User: Here is the target, a NIPSNAP domain-containing protein: MIYDMRIYDLQPGSVPQYMKAVEEVAIKIRDDYGVKLAGWYYTDIGPLNRIVHIWAYEDYTHFEKAREQVRSDPRWNNEYMPRVRGLAVKQQDMIMKGADFFPGPQ

And the starting nanobody: EVQLVESGGGVVQPGGSLRLSCAASGFTFSSYYMSWVRQAPGKGPEWVSWISKSGSNSFYADSVKGRFTISRDNSKNTLYLQMNSLRPEDTALYYCARDDDDEGLLDPKYSSQGTLVTVSS

In silico complex, binder last:
Amino acid sequence: MIYDMRIYDLQPGSVPQYMKAVEEVAIKIRDDYGVKLAGWYYTDIGPLNRIVHIWAYEDYTHFEKAREQVRSDPRWNNEYMPRVRGLAVKQQDMIMKGADFFPGPQ
Amino acid sequence: EVQLVESGGGVVQPGGSLRLSCAASGFTFSSYYMSWVRQAPGKGPEWVSWISKSGSNSFYADSVKGRFTISRDNSKNTLYLQMNSLRPEDTALYYCARDDDDEGLLDPKYSSQGTLVTVSS
């Protein structure tokens, strides 16, 4: 398992809108390609309007294939992207491995 | 290092056509999705179109669908936008951007400076 951790700074006040789009559209689409939600968090204290979300992939081969499948999916482009496009102003990504004592969420 | 240089902007009458080009260097062009973005005077950036790595899939904003065509030539490291049936509302600074993310987030560091398209009678 490898984990794609994403840190987005969003437009002020847009975390609820972003979170709703993820819940209603993105999770299902990613799941259809075997991409599992491993965590989804937003700041309560500290730099506001920041989200941290983590997606699990089987390996780097799956990572390459699934990302293209998701990005090319008509539901992603026609239902998800219109709801979230323009809300993120900064992004940081990192690919991580889980510690042996922490196999990730069930 | 990463450079994106666009060309083909100008002044056209309503109903006219333009073709924008974006020449890429300093990275493996065929390994990245690409997008066109525009910014009208006094407005925020508006995503226009996206193309897959191979060029086999493309998507468009509703405002340009049926009038604009995105394409790429990976052998020439060049991205294109064919703009037909231009309207005054299409007047904007147009720039290309490298898009290496499945959520379509664009890093300004990997965007071109822009070419002005003016549609006026």

Where do they meet?

Advisor: On a target surface of helices, strands and a loop, with several arginines. The binder's acidic third loop reaches in, pairing Asp99 with target Arg71, Asp101 and Asp102 with target Arg6, and Asp102 and Glu103 with target Arg30. Binder Tyr33, Trp50 and Phe59 lie against the target's helical stretch from Glu68 to Asn77. Numbering is sequential along each chain, not an antibody scheme. All structures and outcomes here are computed predictions, not measurements.

User: How does mutating the binder's phenylalanine 59 to leucine and aspartate 101 to glutamate affect complex formation?

Advisor: It is predicted to be disfavoured, so the starting design remains our reference, the best so far. There, Phe59 rests on target Ser72, Pro74 and Asn77, while Asp101 pairs with target Arg6 and hydrogen-bonds to Arg71 and Gln91. The mutant has no reliable placement, leaving it unclear whether the lost ring or the longer acid matters more.

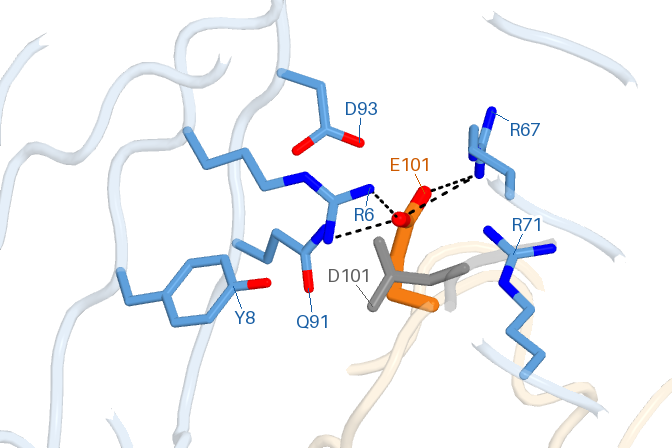
Aspartate 101 to glutamate near target Arg6 and Gln91, with the old side chain gray, the new orange and target residues blue. These views use one predicted model apiece and draw its polar contacts as dashes; only those that persist from model to model count as bonds in the text.

User: Gain, loss or no change from tryptophan 50 to tyrosine with glutamate 103 to histidine?

Advisor: A predicted loss. Trp50 lies against target Arg71, and Glu103 pairs with target Arg30 while hydrogen-bonding to Tyr18 and Tyr80. A smaller ring and a lost acid could disturb both patches, but the mutant's position is too uncertain to tell.

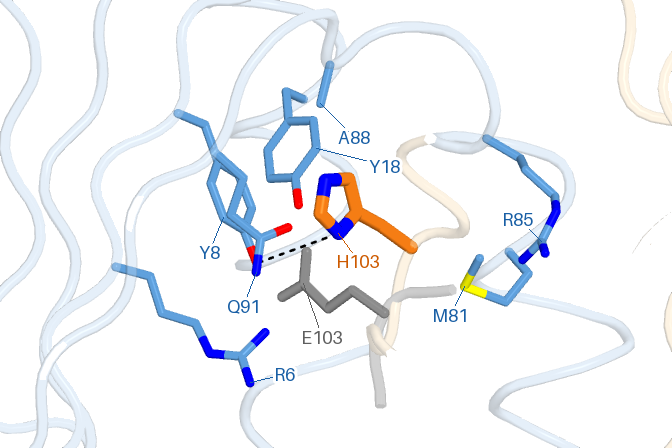
Glutamate 103 to histidine, with target Arg6, Tyr8 and Tyr18.

User: Weaker or stronger with aspartate 100 to glutamate and glutamate 103 to leucine?

Advisor: Neither, as modelled, so the reference stays. Position 100 loses its backbone hydrogen bond to target Arg67. Leu103 gives up glutamate's polar bonds but sits against target Tyr8 and Tyr18, and binder Asp102 gains packing with target Trp76. Hydrophobic contact in this aromatic pocket may offset the lost charge.

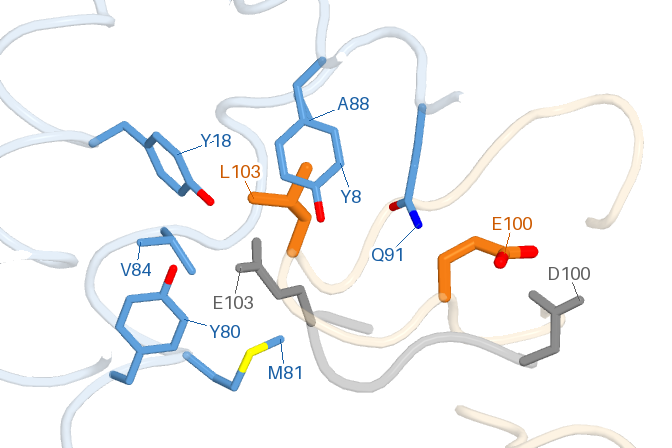
Glutamate 103 to leucine and aspartate 100 to glutamate, with target Tyr8, Tyr18 and Gln91.

User: What happens to complex formation with tryptophan 50 to alanine and phenylalanine 59 to aspartate?

Advisor: It is predicted to be strongly disfavoured. The two rings cover target Arg71, Ser72, Pro74 and Asn77, and no dependable arrangement emerges without them. A methyl group and a small acid probably offer too little surface.

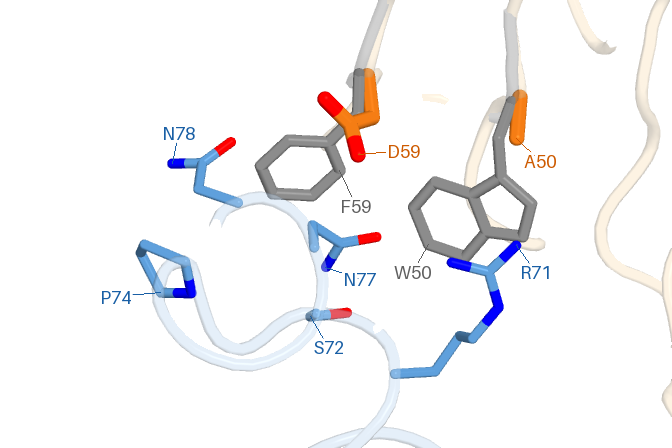
Phenylalanine 59 to aspartate and tryptophan 50 to alanine, overlaid on the reference pose by target Arg71 and Pro74.

User: Gain, loss or no change from aspartate 100 to asparagine with glutamate 103 to arginine?

Advisor: A large predicted loss. The mutant cannot be placed with confidence, but charge is a plausible cause: two acids disappear from a loop facing target arginines, and a partner of target Arg30 turns positive.

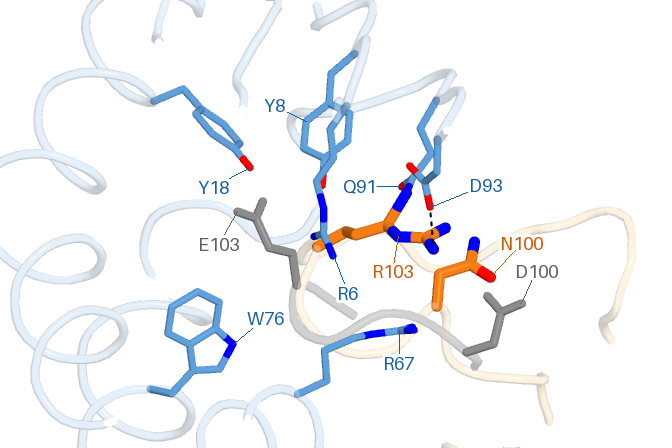
Glutamate 103 to arginine and aspartate 100 to asparagine, with target Arg6, Tyr8 and Arg67.

User: Weaker or stronger with glutamate 103 to tyrosine and leucine 105 to threonine?

Advisor: Weaker, by prediction. Leu105 meets target Tyr8, Ala88 and Gln91. Threonine offers less hydrophobic surface, and tyrosine may crowd the pocket that holds Glu103, though the new contacts are unresolved.

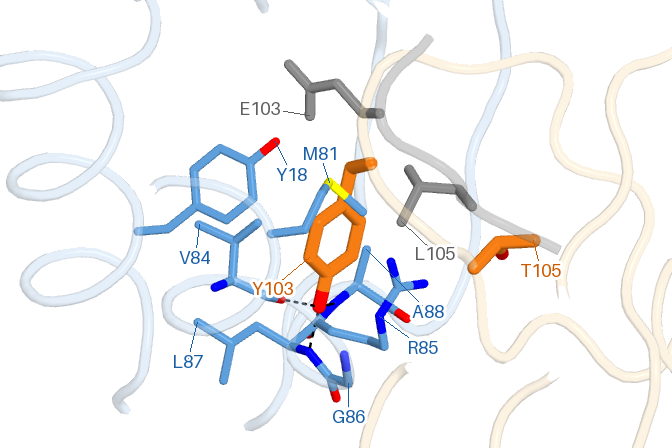
Glutamate 103 to tyrosine and leucine 105 to threonine, with target Tyr18, Val84 and Ala88.

User: How does complex formation respond to aspartate 101 to threonine with glycine 104 to asparagine?

Advisor: It is predicted to be heavily disfavoured, with no trustworthy pose. Threonine cannot keep the salt bridge to target Arg6. Gly104 only grazes target Arg71 and Met81, but its flexibility may let the binder loop turn. Either mutation could be responsible.

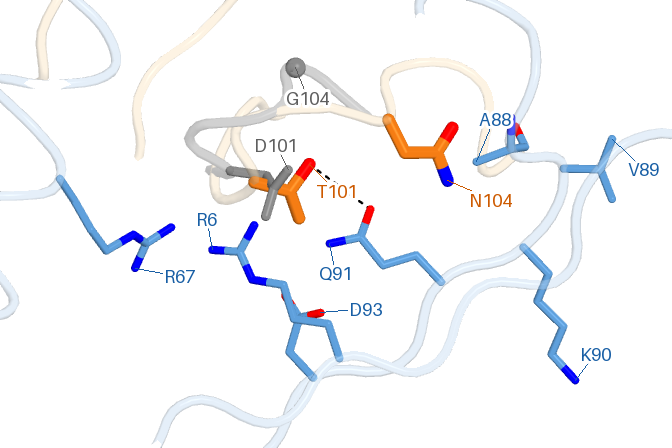
Aspartate 101 to threonine and glycine 104 to asparagine, with target Arg6 and Gln91.

User: Gain, loss or no change from asparagine 57 to serine with glutamate 103 to tryptophan?

Advisor: A computed loss, with uncertain geometry. Asn57 merely brushes target Ser72, whereas Glu103 is closely surrounded. Histidine, tyrosine and tryptophan at 103 all appear in poorer mutants, suggesting rings fit badly, although each comes with a second mutation.

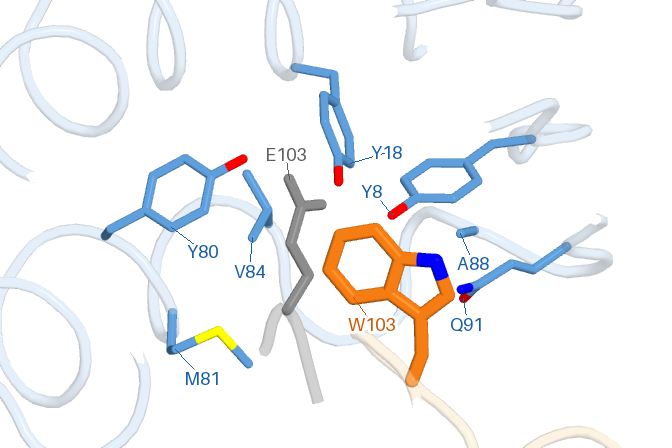
Glutamate 103 to tryptophan, overlaid on the reference pose among target Tyr8, Tyr18 and Tyr80.

User: Weaker or stronger with tyrosine 33 to tryptophan?

Advisor: Stronger, as predicted binding goes, and this becomes the reference. Tyrosine lies on target Glu68 and Arg71; tryptophan covers Arg71 and Ser72, its broader ring probably suiting arginine's flat charged group. Binder Trp50 leaves target Arg71 to hydrogen-bond with Asn77, and binder Asp99 gains a salt bridge to target Arg85, while binder Asp100 loses its bond to target Arg67.

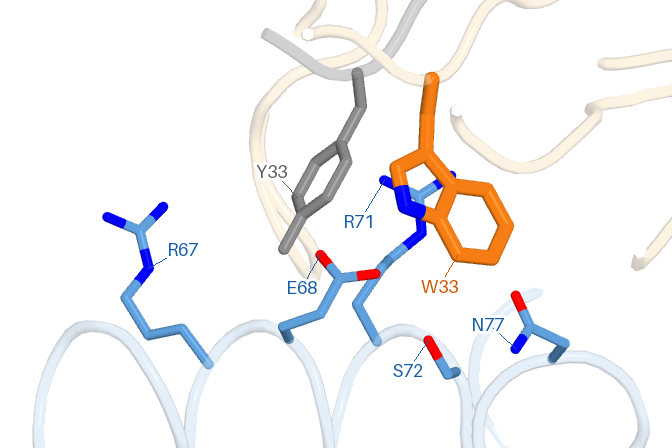
Tyrosine 33 to tryptophan, with target Glu68, Arg71 and Ser72.

User: What do tryptophan 33 to aspartate and aspartate 101 to asparagine do to complex formation?

Advisor: It is predicted to be disfavoured. Asp33 hardly reaches target Arg71, and neutral Asn101 loses the reference's salt bridges to target Arg6 and Arg67. The binder shifts, also separating its Lys53 from target Glu68. Lost packing and lost charge pairing may both contribute.

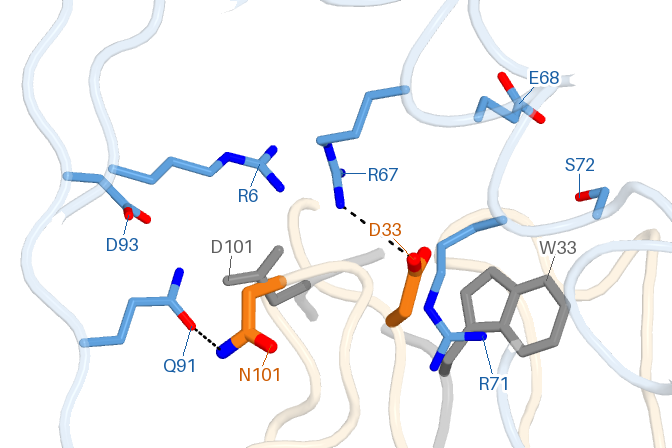
Aspartate 101 to asparagine and tryptophan 33 to aspartate, with target Arg6, Arg67 and Arg71.

User: Gain, loss or no change from tryptophan 33 to tyrosine with serine 56 to glycine?

Advisor: A modelled loss. Tyr33 returns to target Glu68, and the bonds from binder Trp50, Lys53 and Asp99 to target Asn77, Glu68 and Arg85, respectively, disappear. Position 56 has no lasting contact either way, so undoing the tryptophan is the likelier cause.

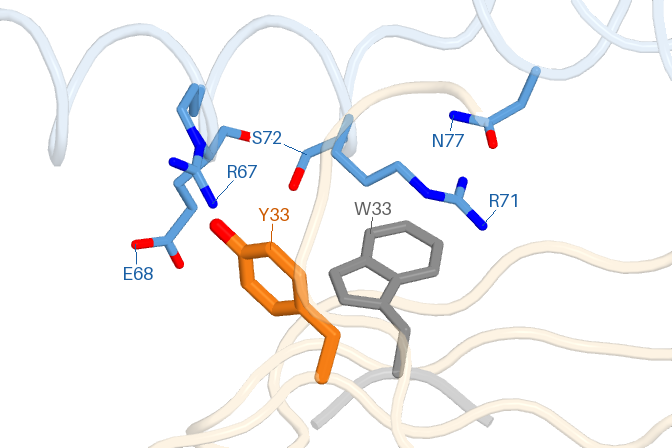
Tryptophan 33 to tyrosine, with target Glu68, Arg71 and Asn77.

User: Weaker or stronger with serine 54 to lysine and aspartate 107 to proline?

Advisor: Stronger in the prediction, and both join the reference. Lys54 makes no consistent contact and Pro107 only skims target Ala88, but the binder repositions. Its Glu103 gains a salt bridge to target Arg6, and its Leu105 and Leu106 settle on target Val84 and Ala88. Meanwhile, binder Asp101 loses its bridges to target Arg6 and Arg67, and binder Asp99 its bridge to target Arg85. Proline may stiffen the loop helpfully, but the two mutations cannot be separated.

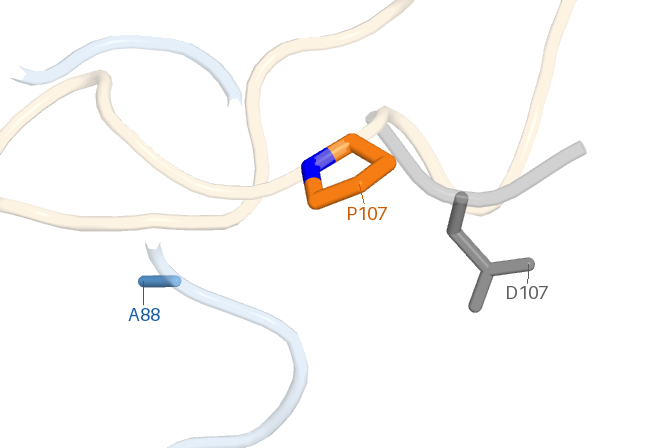
Aspartate 107 to proline near target Ala88, with the previous binder overlaid on the new pose.

User: How does complex formation fare with tryptophan 33 to glutamine and phenylalanine 59 to glutamine?

Advisor: It is predicted to be strongly disfavoured. Gln33 scarcely meets target Arg71, and position 59 leaves target Asn77 and Asn78 for a hydrogen bond to the Ser72 backbone. Binder Trp47 and Trp50 also change partners. Flexible amides seem poor substitutes for broad rings here.

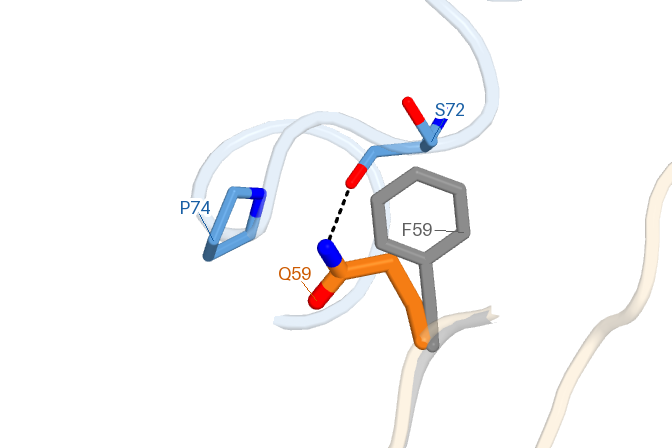
Phenylalanine 59 to glutamine near target Ser72 and Pro74, with the reference overlaid on the new pose.

User: Gain, loss or no change from serine 31 to aspartate with lysine 53 to arginine?

Advisor: A predicted gain, and both carry forward. The contacts do not readily explain it: position 31 has no stable partner, Arg53 keeps lysine's salt bridge to target Glu68, and binder Trp50 loses contact with target Arg85. Arginine may pair better with the carboxylate, but Asp31 could also contribute.

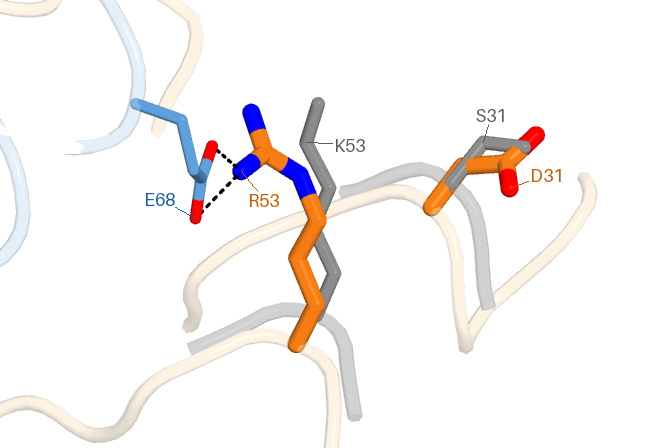
Lysine 53 to arginine and serine 31 to aspartate, with target Glu68.

User: Weaker or stronger with asparagine 57 to serine alone?

Advisor: Neither, as computed, so the reference keeps Asn57. Only a glancing contact with target Ser72 goes. This points toward Trp103 as the problem in the earlier double mutant, although the background differs.

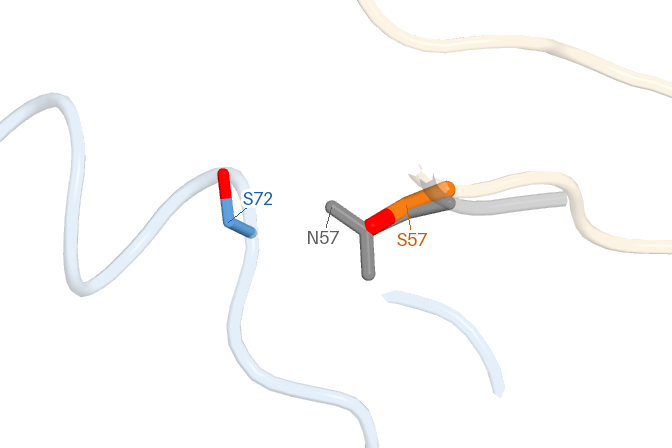
Asparagine 57 to serine, with target Ser72.

User: How do tryptophan 33 to glutamate and aspartate 102 to glutamine affect complex formation?

Advisor: It is predicted to be disfavoured. Glu33 puts a negative charge near target Glu68, probably repelling it, and binder Arg53 switches from that residue to target Glu64. Gln102 contacts target Arg67 and Arg71 and keeps the backbone bond to Trp76, but forfeits the salt bridge to Arg6.

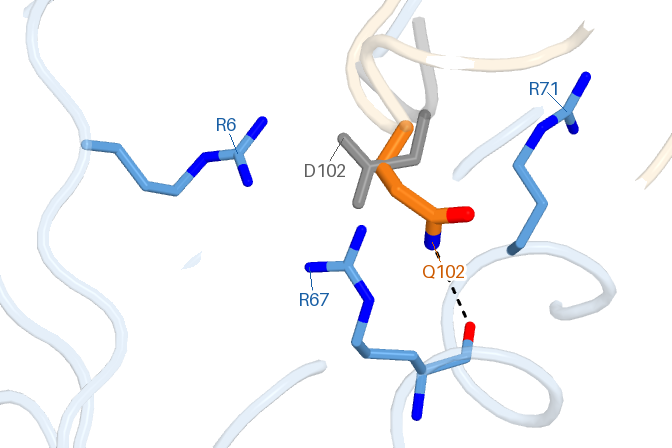
Aspartate 102 to glutamine, with target Arg6, Arg67 and Arg71.

User: Gain, loss or no change from leucine 105 to isoleucine with leucine 106 to lysine?

Advisor: A predicted loss. Leu105 nestles among target Tyr8, Tyr18, Val84 and Ala88, bonding backbone to backbone with Gly86 through Ala88. Isoleucine keeps only Tyr8, perhaps because it branches closer to the backbone. Leu106 spans target Ala88 through Gln91, whereas lysine keeps only Gln91, possibly ill-suited beside target Lys90.

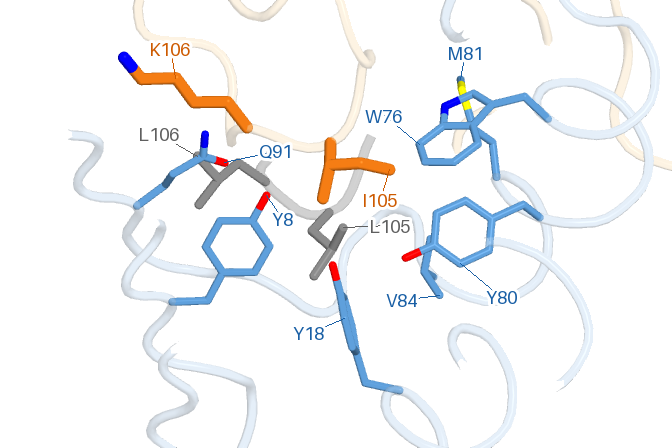
Leucine 105 to isoleucine and leucine 106 to lysine, with target Tyr8, Tyr18 and Gln91.

User: Which design is best overall?

Advisor: The one combining serine 31 to aspartate, tyrosine 33 to tryptophan, lysine 53 to arginine, serine 54 to lysine and aspartate 107 to proline. It is predicted to be far better than the start, with a confidently modelled interface.

Its sequence is: EVQLVESGGGVVQPGGSLRLSCAASGFTFSDYWMSWVRQAPGKGPEWVSWISRKGSNSFYADSVKGRFTISRDNSKNTLYLQMNSLRPEDTALYYCARDDDDEGLLPPKYSSQGTLVTVSS

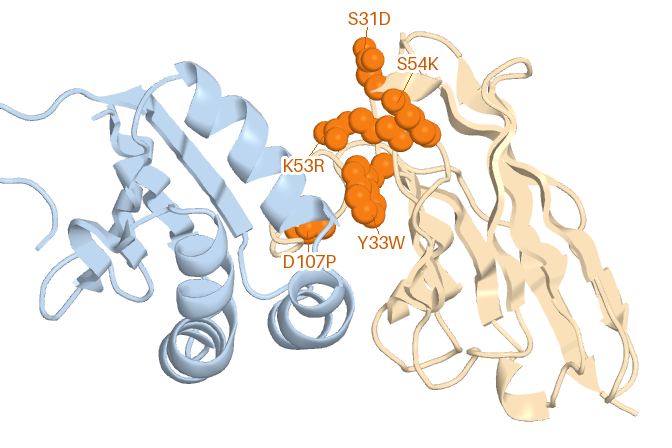
The final complex, target pale blue and binder pale orange, with mutated side chains as orange spheres.

User: What does this target want from a binder?

Advisor: The predictions favour aromatic cover, with Trp33 on target Arg71 and Ser72, Trp50 and Phe59 by target Asn77, and Trp47 on target Arg85. Only Trp33's benefit is isolated by a single mutation.

They also favour complementary charges: Arg53 facing target Glu68, Asp99 facing target Arg71, Asp102 facing target Arg6, and Glu103 between target Arg6 and Arg30, though leucine appears tolerated at 103 in the starting background. Binder Leu105 and Leu106 supply hydrophobic contact around target Tyr8 and Ala88.

Judging mostly from paired mutations, the predictions argue against small or polar replacements for the rings at 33, 50 and 59, rings or arginine at 103, neutralising 101 or 102, and replacing the binder's Gly104 or the two leucines that follow it.